The target is a DUF1330 domain-containing protein from Pseudomonadota.

Target sequence: MSKLAYLVVDARSSDPERMTEYRRLAQIAVEKHGGRYLVRGAPYETLEGTWQPQRLVVLEFPSMDAARGFYDSPEYLAAREARAGVSDFDMVLAEAY

Starting nanobody, numbered sequentially along the chain: QVQLQESGGGLVQAGGSLRLSCATSTHISDLFYTAWFRQAPGKEREFVAVLGLTDDKKDYANSVKNRFTISRDNAKNTVYLQMNSLKPEDTAVYYCAAAKDYAPNYRPSEFDNWGQGTQVTVSS

Structure prediction before any mutation:
């Protein structure tokens, strides 16, 4: 029984037009690799500290292997190329208990 | 600004089939989610089916699972709802709807664009 995995992203960008294409390609990759959006740029509140994501995204995957498969996939590579040079993402992947 | 137009509704006997079409004014690849909702007289719109950007993302209301199939033809910018084994309780106006981003619960408020609707009537 595989534990769930979560990808937490601060999706910072300087080019809104390029990011529309990124979001389309990223969703294709998420769908093909069993991911689910839990937060996709929804409003958030910083309760403590200074972290202020530009666009907060949280994804759930059925396992760490599925999440890594997503990130390394040809589909996500295409998305990553679409945002190259106009984005500055922070991404962490964590396994649930 | 996306325009959606449903077609294919009509009168059918219980047990019969219909296929609804939803033509879009833009490439379907610009519509992150495309869905069918329905509304019976005096009722609120209810979710029927949704399609993401790929065939790997399809979801259905429990009441229509295994009887209805959502699909797309990207070349024609059209989404379909194939309705089989129709029942009188499927009688409703069917609406095509689209969301450009966030639609986690498939609620009507999460969809930005709506068609005018097409009537489906299932006689016993």
């Amino acid at each position: 029984m595989s534990k769930l995995a979560y990808l937490v992203v601060d999706a910072r960008s300087s080019d809104p037009e390029r990011m529309t294409e990124y979001r389309r390609l990223a969703q294709i990759a998420v769908e093909k690799h069993g991911g689910r959006y839990l937060v996709r740029g929804a409003p958030y509140e910083t309760l403590e500290g200074t972290w202020q994501p530009q666009r907060l995204v949280v994804l759930e995957f059925p396992s760490m292997d599925a999440a890594r498969g997503f990130y390394d996939s040809p589909e996500y590579l295409a998305a990553r190329e679409a945002r190259a040079g106009v984005s500055d993402f922070d991404m962490v992947l964590a396994e649930a208990y | 600004q996306v325009q959606l137009q449903e077609s294919g509704g009509g009168l059918v006997q219980a047990g019969g089939s219909l296929r609804l079409s939803c033509a879009t004014s833009t490439h379907i690849s610009d519509l992150f989610y495309t869905a069918w909702f329905r509304q019976a007289p005096g009722k609120e719109r209810e979710f029927v089916a949704v399609l993401g950007l790929t065939d790997d993302k399809k979801d259905y209301a429990n009441s229509v699972k295994n009887r209805f199939t959502i699909s797309r033809d990207n070349a024609k910018n059209t989404v379909y709802l194939q309705m089989n084994s129709l029942k009188p309780e499927d009688t409703a106006v069917y609406y095509c709807a689209a969301a450009k981003d966030y639609a986690p619960n498939y609620r009507p408020s999460e969809f930005d664009n709506w068609g005018q609707g097409t009537q489906v009537t299932v006689s016993s």

Structures and outcomes here are computed, so every change in binding is a prediction rather than a measurement.

## Candidate 1: Y102M

Y102M, in the binder's CDR3, gives a poorer predicted binder than the starting design. Tyr102 hydrogen-bonds to the backbone of target Leu38 and lies against Arg40 and Ala42, while methionine keeps only the Arg40 contact. Binder Phe32 also loses its packing on Arg40, and Asp101 its salt bridge to it. The cost probably reflects this wider loosening as well as the missing hydroxyl.

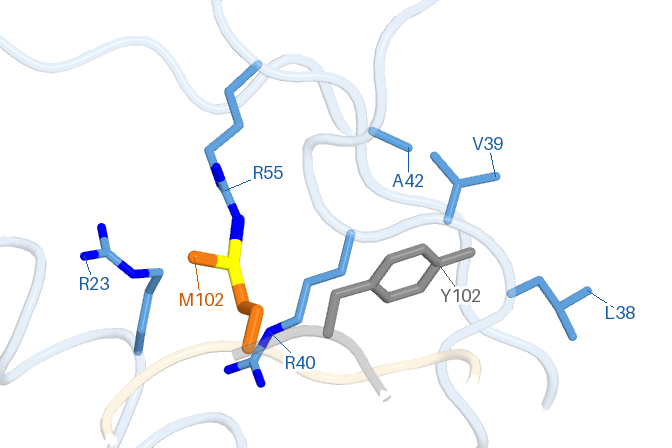
Y102M near target Leu38, Arg40 and Ala42, with the old side chain gray, the new one orange and target residues blue. Only one of the repeated predictions is pictured each time, with dashes for its possible hydrogen bonds; the discussion ignores those that don't recur across predictions.

## Candidate 2: T54F

With T54F in CDR2, the nanobody is a far poorer predicted binder. Thr54 sits against Ile28 and Lys32 on a target helix and hydrogen-bonds to Glu31 through both backbone and side chain. The variant has no reliable pose. Phenylalanine lacks the hydroxyl and is probably too large for this spot.

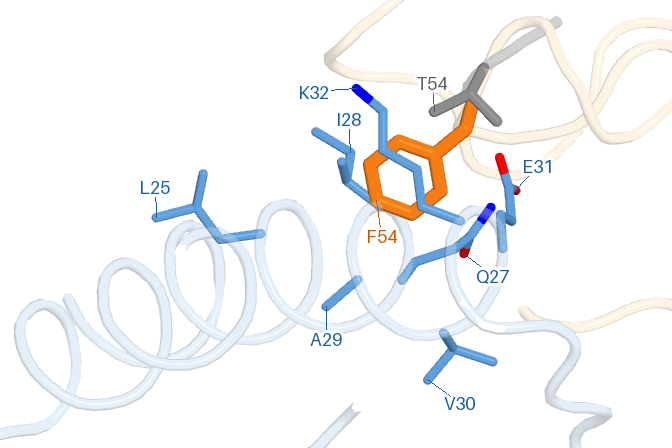
T54F laid onto the earlier pose, beside target Ile28, Glu31 and Lys32.

## Candidate 3: D56N and Y102K

Together, D56N and Y102K make a much poorer predicted binder, with no dependable placement on the target. Asp56 in CDR2 only grazes target Glu31 and Lys32. Lysine at 102 replaces the ring lying on target Arg40 with a positive charge that may repel it, though the effects of the two mutations cannot be separated.

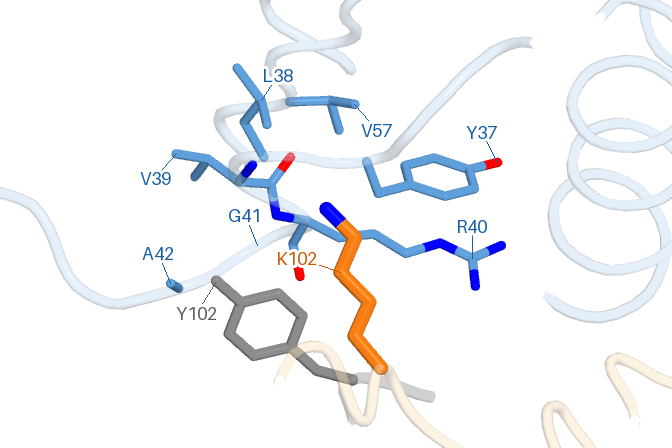
Y102K laid onto the earlier pose, near target Leu38, Arg40 and Ala42.

## Candidate 4: F32D

F32D, in CDR1, yields a far poorer predicted binder. Phe32 rests against target Arg23, Arg24, Gln27 and Arg40, and its backbone hydrogen-bonds to Gln27. Aspartate might seem suited to arginines, yet no convincing complex emerges. Their long stems and flat ends likely offer a surface that a ring covers better than a short acid.

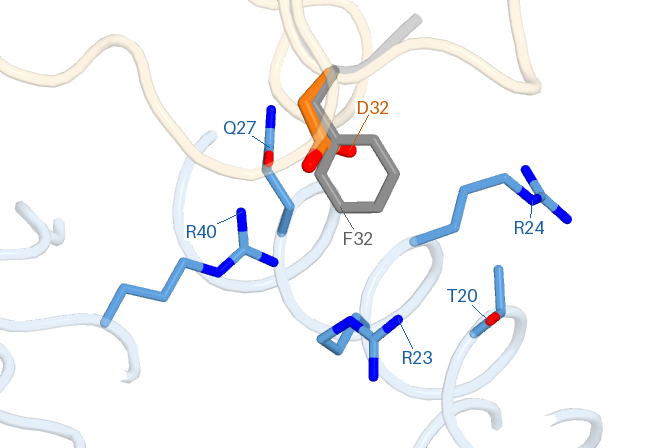
F32D laid onto the earlier pose, among target Arg23, Arg24, Gln27 and Arg40.

## Candidate 5: T54S and A99T

The candidate carrying T54S and A99T is a much poorer predicted binder, and its pose is uncertain. Serine retains a hydroxyl for target Glu31 but lacks the methyl group that may help Thr54 pack. Ala99 in CDR3 has no persistent target contact, so a branched residue there might act through loop shape. Either mutation could be responsible.

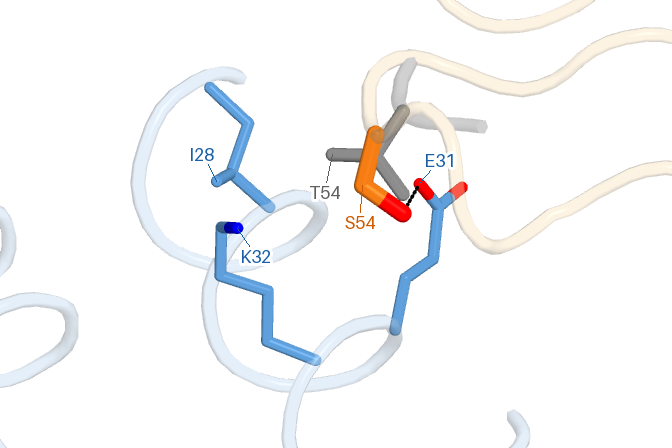
T54S beside target Ile28, Glu31 and Lys32.

## Candidate 6: D56F

D56F produces a better predicted binder. Where Asp56 just brushes target Glu31 and Lys32, phenylalanine packs against both. Covering their aliphatic stems, and removing a negative charge near Glu31, plausibly outweighs the loss of the salt bridge between binder Asp101 and target Arg40. This becomes the best design so far.

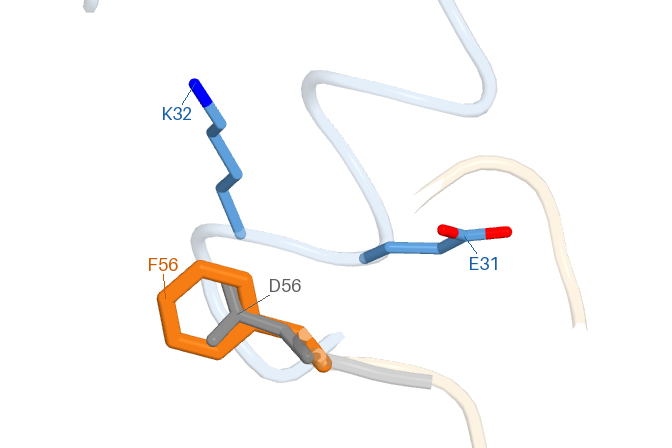
D56F beside target Glu31 and Lys32.

## Candidate 7: G52R

Adding G52R in CDR2 makes a far poorer predicted binder than the D56F design. Gly52 lies at the edge of contact with target Gln27 and Glu31. Arginine could in principle pair with Glu31, but the variant finds no reliable pose. There may be no room for it, or the loop may depend on glycine's backbone freedom.

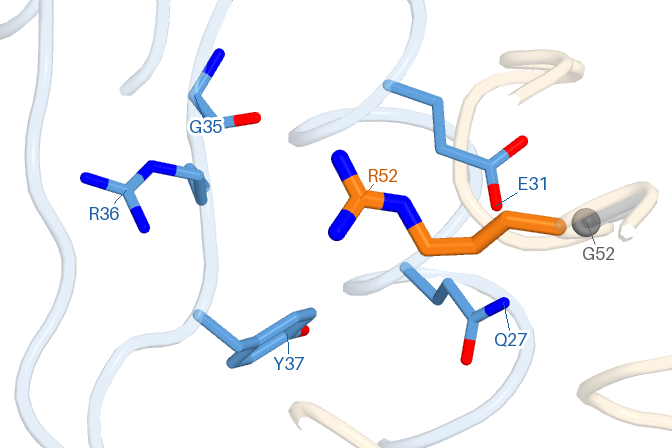
G52R laid onto the earlier pose, near target Gln27, Glu31 and Tyr37.

## Candidate 8: K100E and P104I

K100E and P104I, both in CDR3, give a better predicted binder. Pro104 hardly reaches target Tyr37, whereas isoleucine lies along the strand at Tyr37, Leu38, Val39 and Arg40. Binder Asp101 also regains its salt bridge to Arg40.

Neither lysine nor glutamate at 100 holds a steady target contact, although the charge reversal may suit the arginine-rich surface. The new packing is an attractive explanation, but neither mutation is tested alone. Both join D56F in the best design so far.

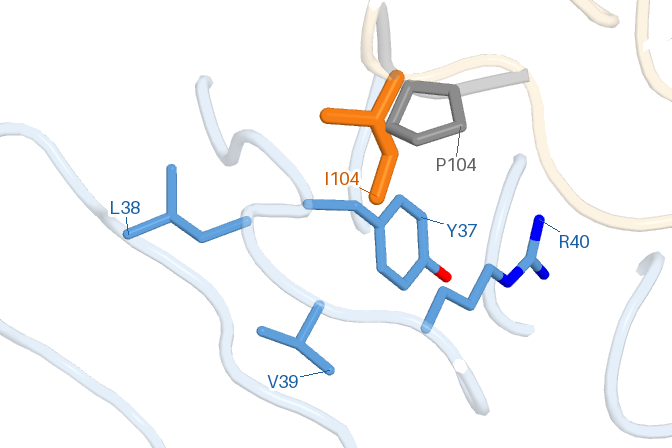
P104I beside target Tyr37, Leu38, Val39 and Arg40.

## Candidate 9: F32E

The F32E variant is a much poorer predicted binder than the best design so far. It gives up the ring set among target Arg23, Arg24, Gln27 and Arg40, and cannot be placed with confidence. Glutamate reaches farther than aspartate, but complementary charge again appears unable to replace aromatic packing.

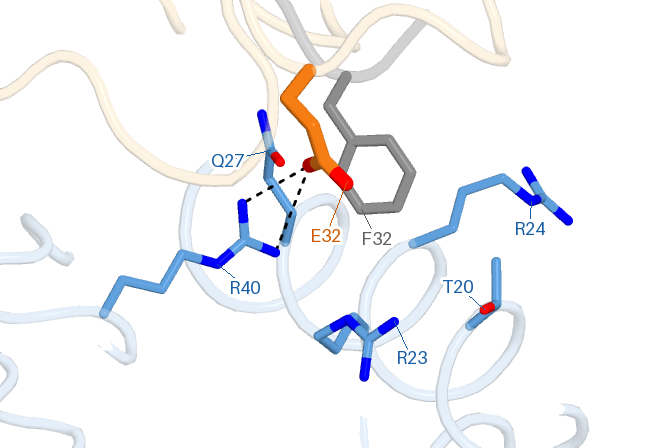
F32E among target Arg23, Arg24, Gln27 and Arg40.

## Candidate 10: F32L and T54N

Combining F32L with T54N results in a far poorer predicted binder, without a trustworthy pose. Leucine is hydrophobic but lacks the flat face that Phe32 offers the target's arginines. Asparagine is polar but may not reproduce the way Thr54 bonds to target Glu31 while touching Ile28 and Lys32. The pair leaves open which change matters more.

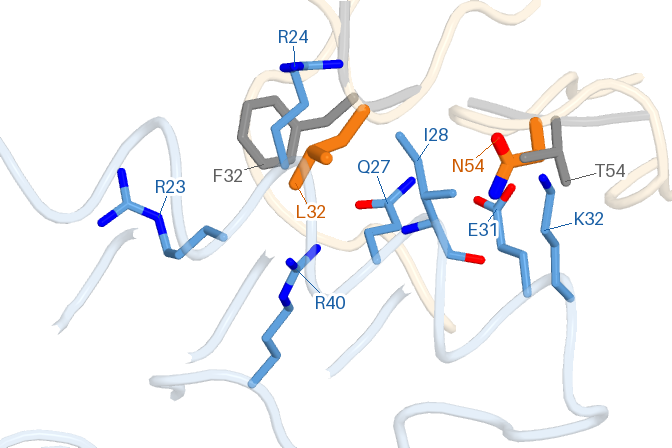
F32L and T54N laid onto the earlier pose, near target Arg23, Arg24, Gln27, Ile28 and Glu31.

## Candidate 11: L53Y

L53Y, in CDR2, leaves the nanobody a much poorer predicted binder. Leu53 fits against target Arg24, Gln27 and Ile28, with its backbone hydrogen-bonded to Glu31. No well-defined complex is found with tyrosine. The longer, rigid side chain may push the loop off the helix and break that bond.

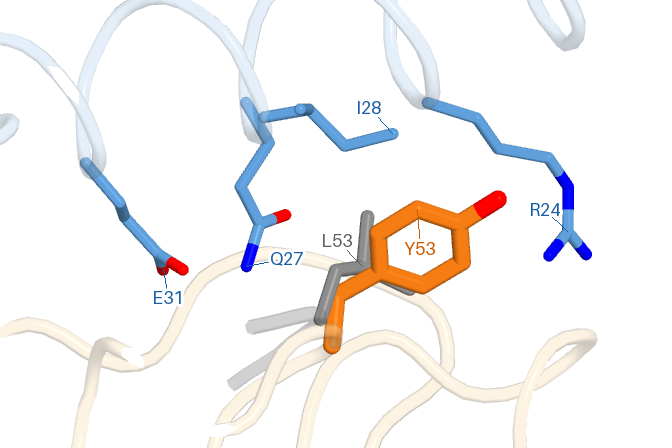
L53Y beside target Arg24, Gln27, Ile28 and Glu31.

## Candidate 12: G52Y

With G52Y comes a far poorer predicted binder, whose position on the target is unresolved. Tyrosine and arginine differ in chemistry but are both large, which points to crowding or altered loop shape. Glycine's faint contact with target Gln27 and Glu31 apparently does not signal space to fill.

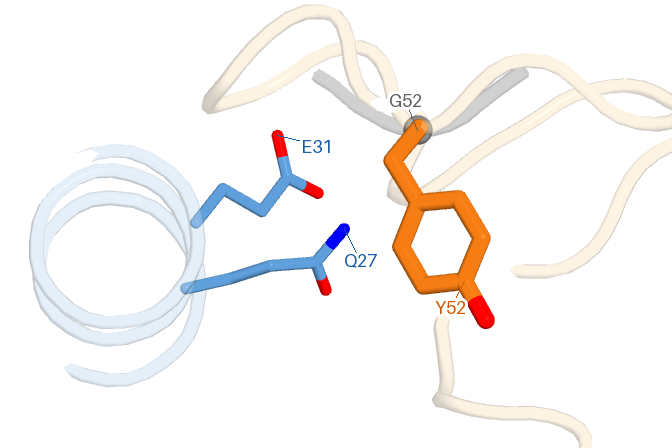
G52Y laid onto the earlier pose, near target Gln27 and Glu31.

## Candidate 13: Y102H

Y102H makes a better predicted binder. By this stage Tyr102 no longer bonds to target Leu38 and only skims Arg40. Histidine has no lasting target contact, and binder Thr54 stops packing on Glu31 while keeping its hydrogen bonds. These contacts do not explain the gain. Y102H is carried forward with D56F, K100E and P104I.

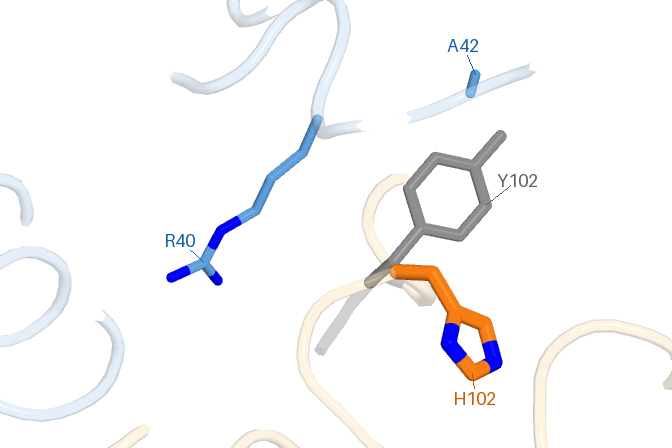
Y102H near target Arg40 and Ala42.

## Candidate 14: I104E

Against the new best design so far, I104E is a poorer predicted binder. Ile104 covers the target strand from Tyr37 to Arg40, but glutamate makes only glancing contact with Arg40. Binder Asp101 also loses its backbone hydrogen bond to that arginine. The likely cost is packing surrendered with nothing to replace it.

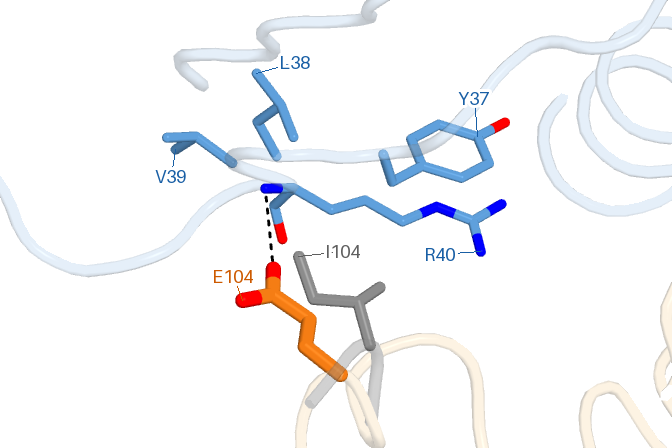
I104E beside target Tyr37, Leu38, Val39 and Arg40.

## Candidate 15: Y33G and T54A

Y33G with T54A gives a far poorer predicted binder, and no credible pose. Glycine removes the CDR1 ring that leans on target Gln27, while alanine removes the hydroxyl that bonds to Glu31. Both changes strip away contacts with the same helix, and their individual costs are unknown.

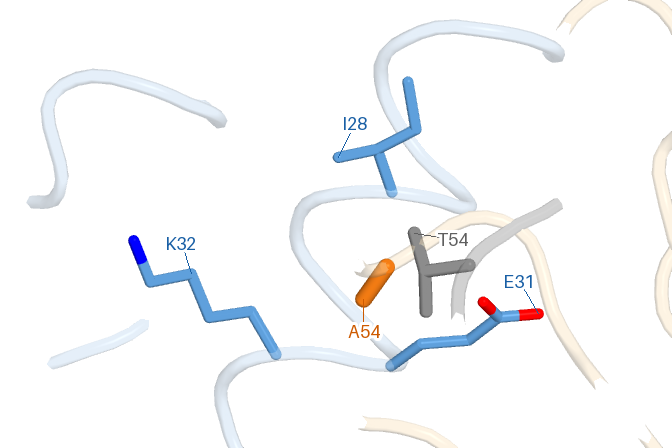
T54A beside target Ile28, Glu31 and Lys32.

## Candidate 16: F32Q and G52D

A much poorer predicted binder results from F32Q and G52D. Glutamine replaces the ring now resting on target Arg23 and Arg24, and aspartate adds bulk and negative charge near Glu31. The complex cannot be modelled reliably. This fits the earlier results at both positions without isolating either.

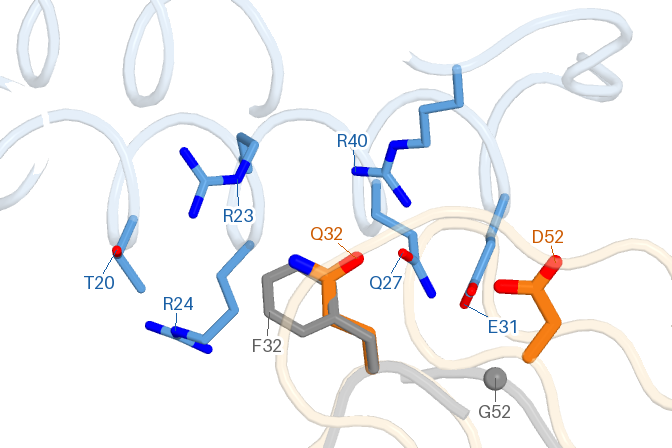
F32Q and G52D laid onto the earlier pose, near target Arg23, Arg24, Gln27 and Glu31.

## Candidate 17: I104D

I104D is about as good a predicted binder as the best design so far. Aspartate gives up isoleucine's packing on target Leu38, Val39 and Arg40, and settles against Arg36 and Tyr37. Both its backbone and its side chain hydrogen-bond to the Tyr37 backbone. Elsewhere, binder Phe32 gains packing on Gln27, and Asp101 packs on Arg23 but loses its backbone bond to Arg40.

The new interactions seem to balance the losses. The shorter acid finds bonds that glutamate does not, suggesting that geometry matters more here than charge. Ile104 is retained.

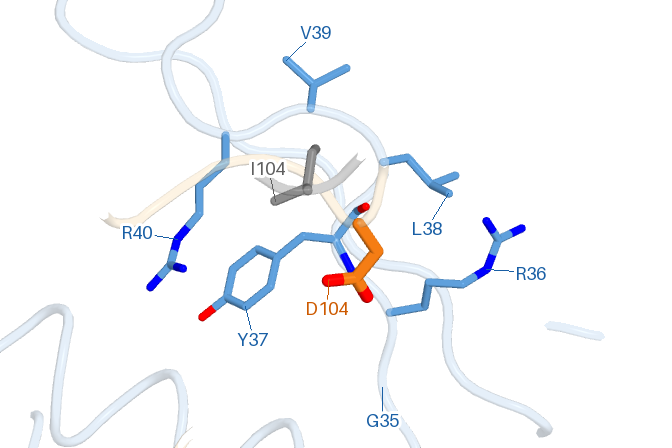
I104D beside the target segment from Gly35 to Arg40.

## Candidate 18: T54S and H102Y

T54S paired with H102Y is a poorer predicted binder. Ser54 preserves the hydrogen bonds to target Glu31 but loses threonine's packing on Ile28, and the restored Tyr102, like histidine, has no steady target contact. Serine can therefore support a pose in this background. Its lost packing may contribute to the decline, but so may undoing the favorable Y102H mutation.

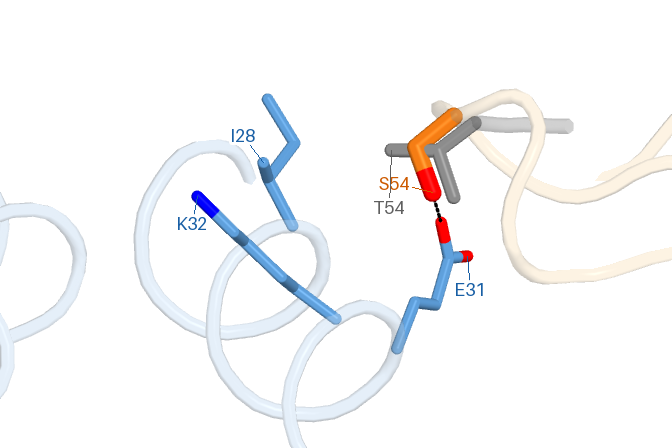
T54S near target Ile28, Glu31 and Lys32.

## The best design and what the target favors

The best design overall is candidate 13, carrying D56F, K100E, Y102H and P104I. It is a far better predicted binder than the starting nanobody, with a confidently modelled interface.

Final sequence: QVQLQESGGGLVQAGGSLRLSCATSTHISDLFYTAWFRQAPGKEREFVAVLGLTDFKKDYANSVKNRFTISRDNAKNTVYLQMNSLKPEDTAVYYCAAAEDHAINYRPSEFDNWGQGTQVTVSS

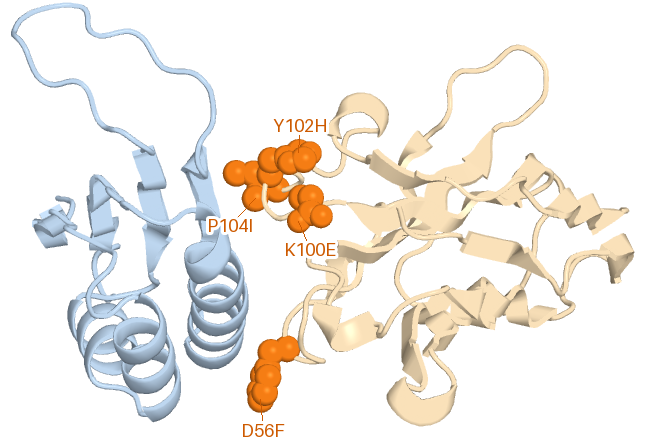
The final complex, with the target pale blue, the binder pale orange and side chains that differ from the start shown as orange spheres.

On the target helix, the predictions favor binder Phe32 against Arg23 and Arg24, with Tyr33 on Gln27. In CDR2 they favor glycine at 52, a compact hydrophobic leucine at 53, and threonine at 54, which both touches Ile28 and bonds to Glu31. Position 56 benefits from an aromatic ring over target Glu31 and Lys32, and binder Lys57 also rests on Glu31.

In CDR3, the favored design has Asp101 forming salt bridges with target Arg23, Arg40 and Arg55, though that position is never varied. Position 104 suits either isoleucine packed along the target strand or aspartate bonded to its backbone. Histidine is preferred to tyrosine at 102 for reasons the contacts leave unclear, and Glu100 is supported only in combination with P104I.

The predictions argue against acids in place of Phe32, large side chains at 52, aromatic rings at 53 or 54, and glutamate at 104. Across this charged surface, they favor preserving the close fit to the helix and adding contact at its margins over introducing a side chain for its opposite charge alone.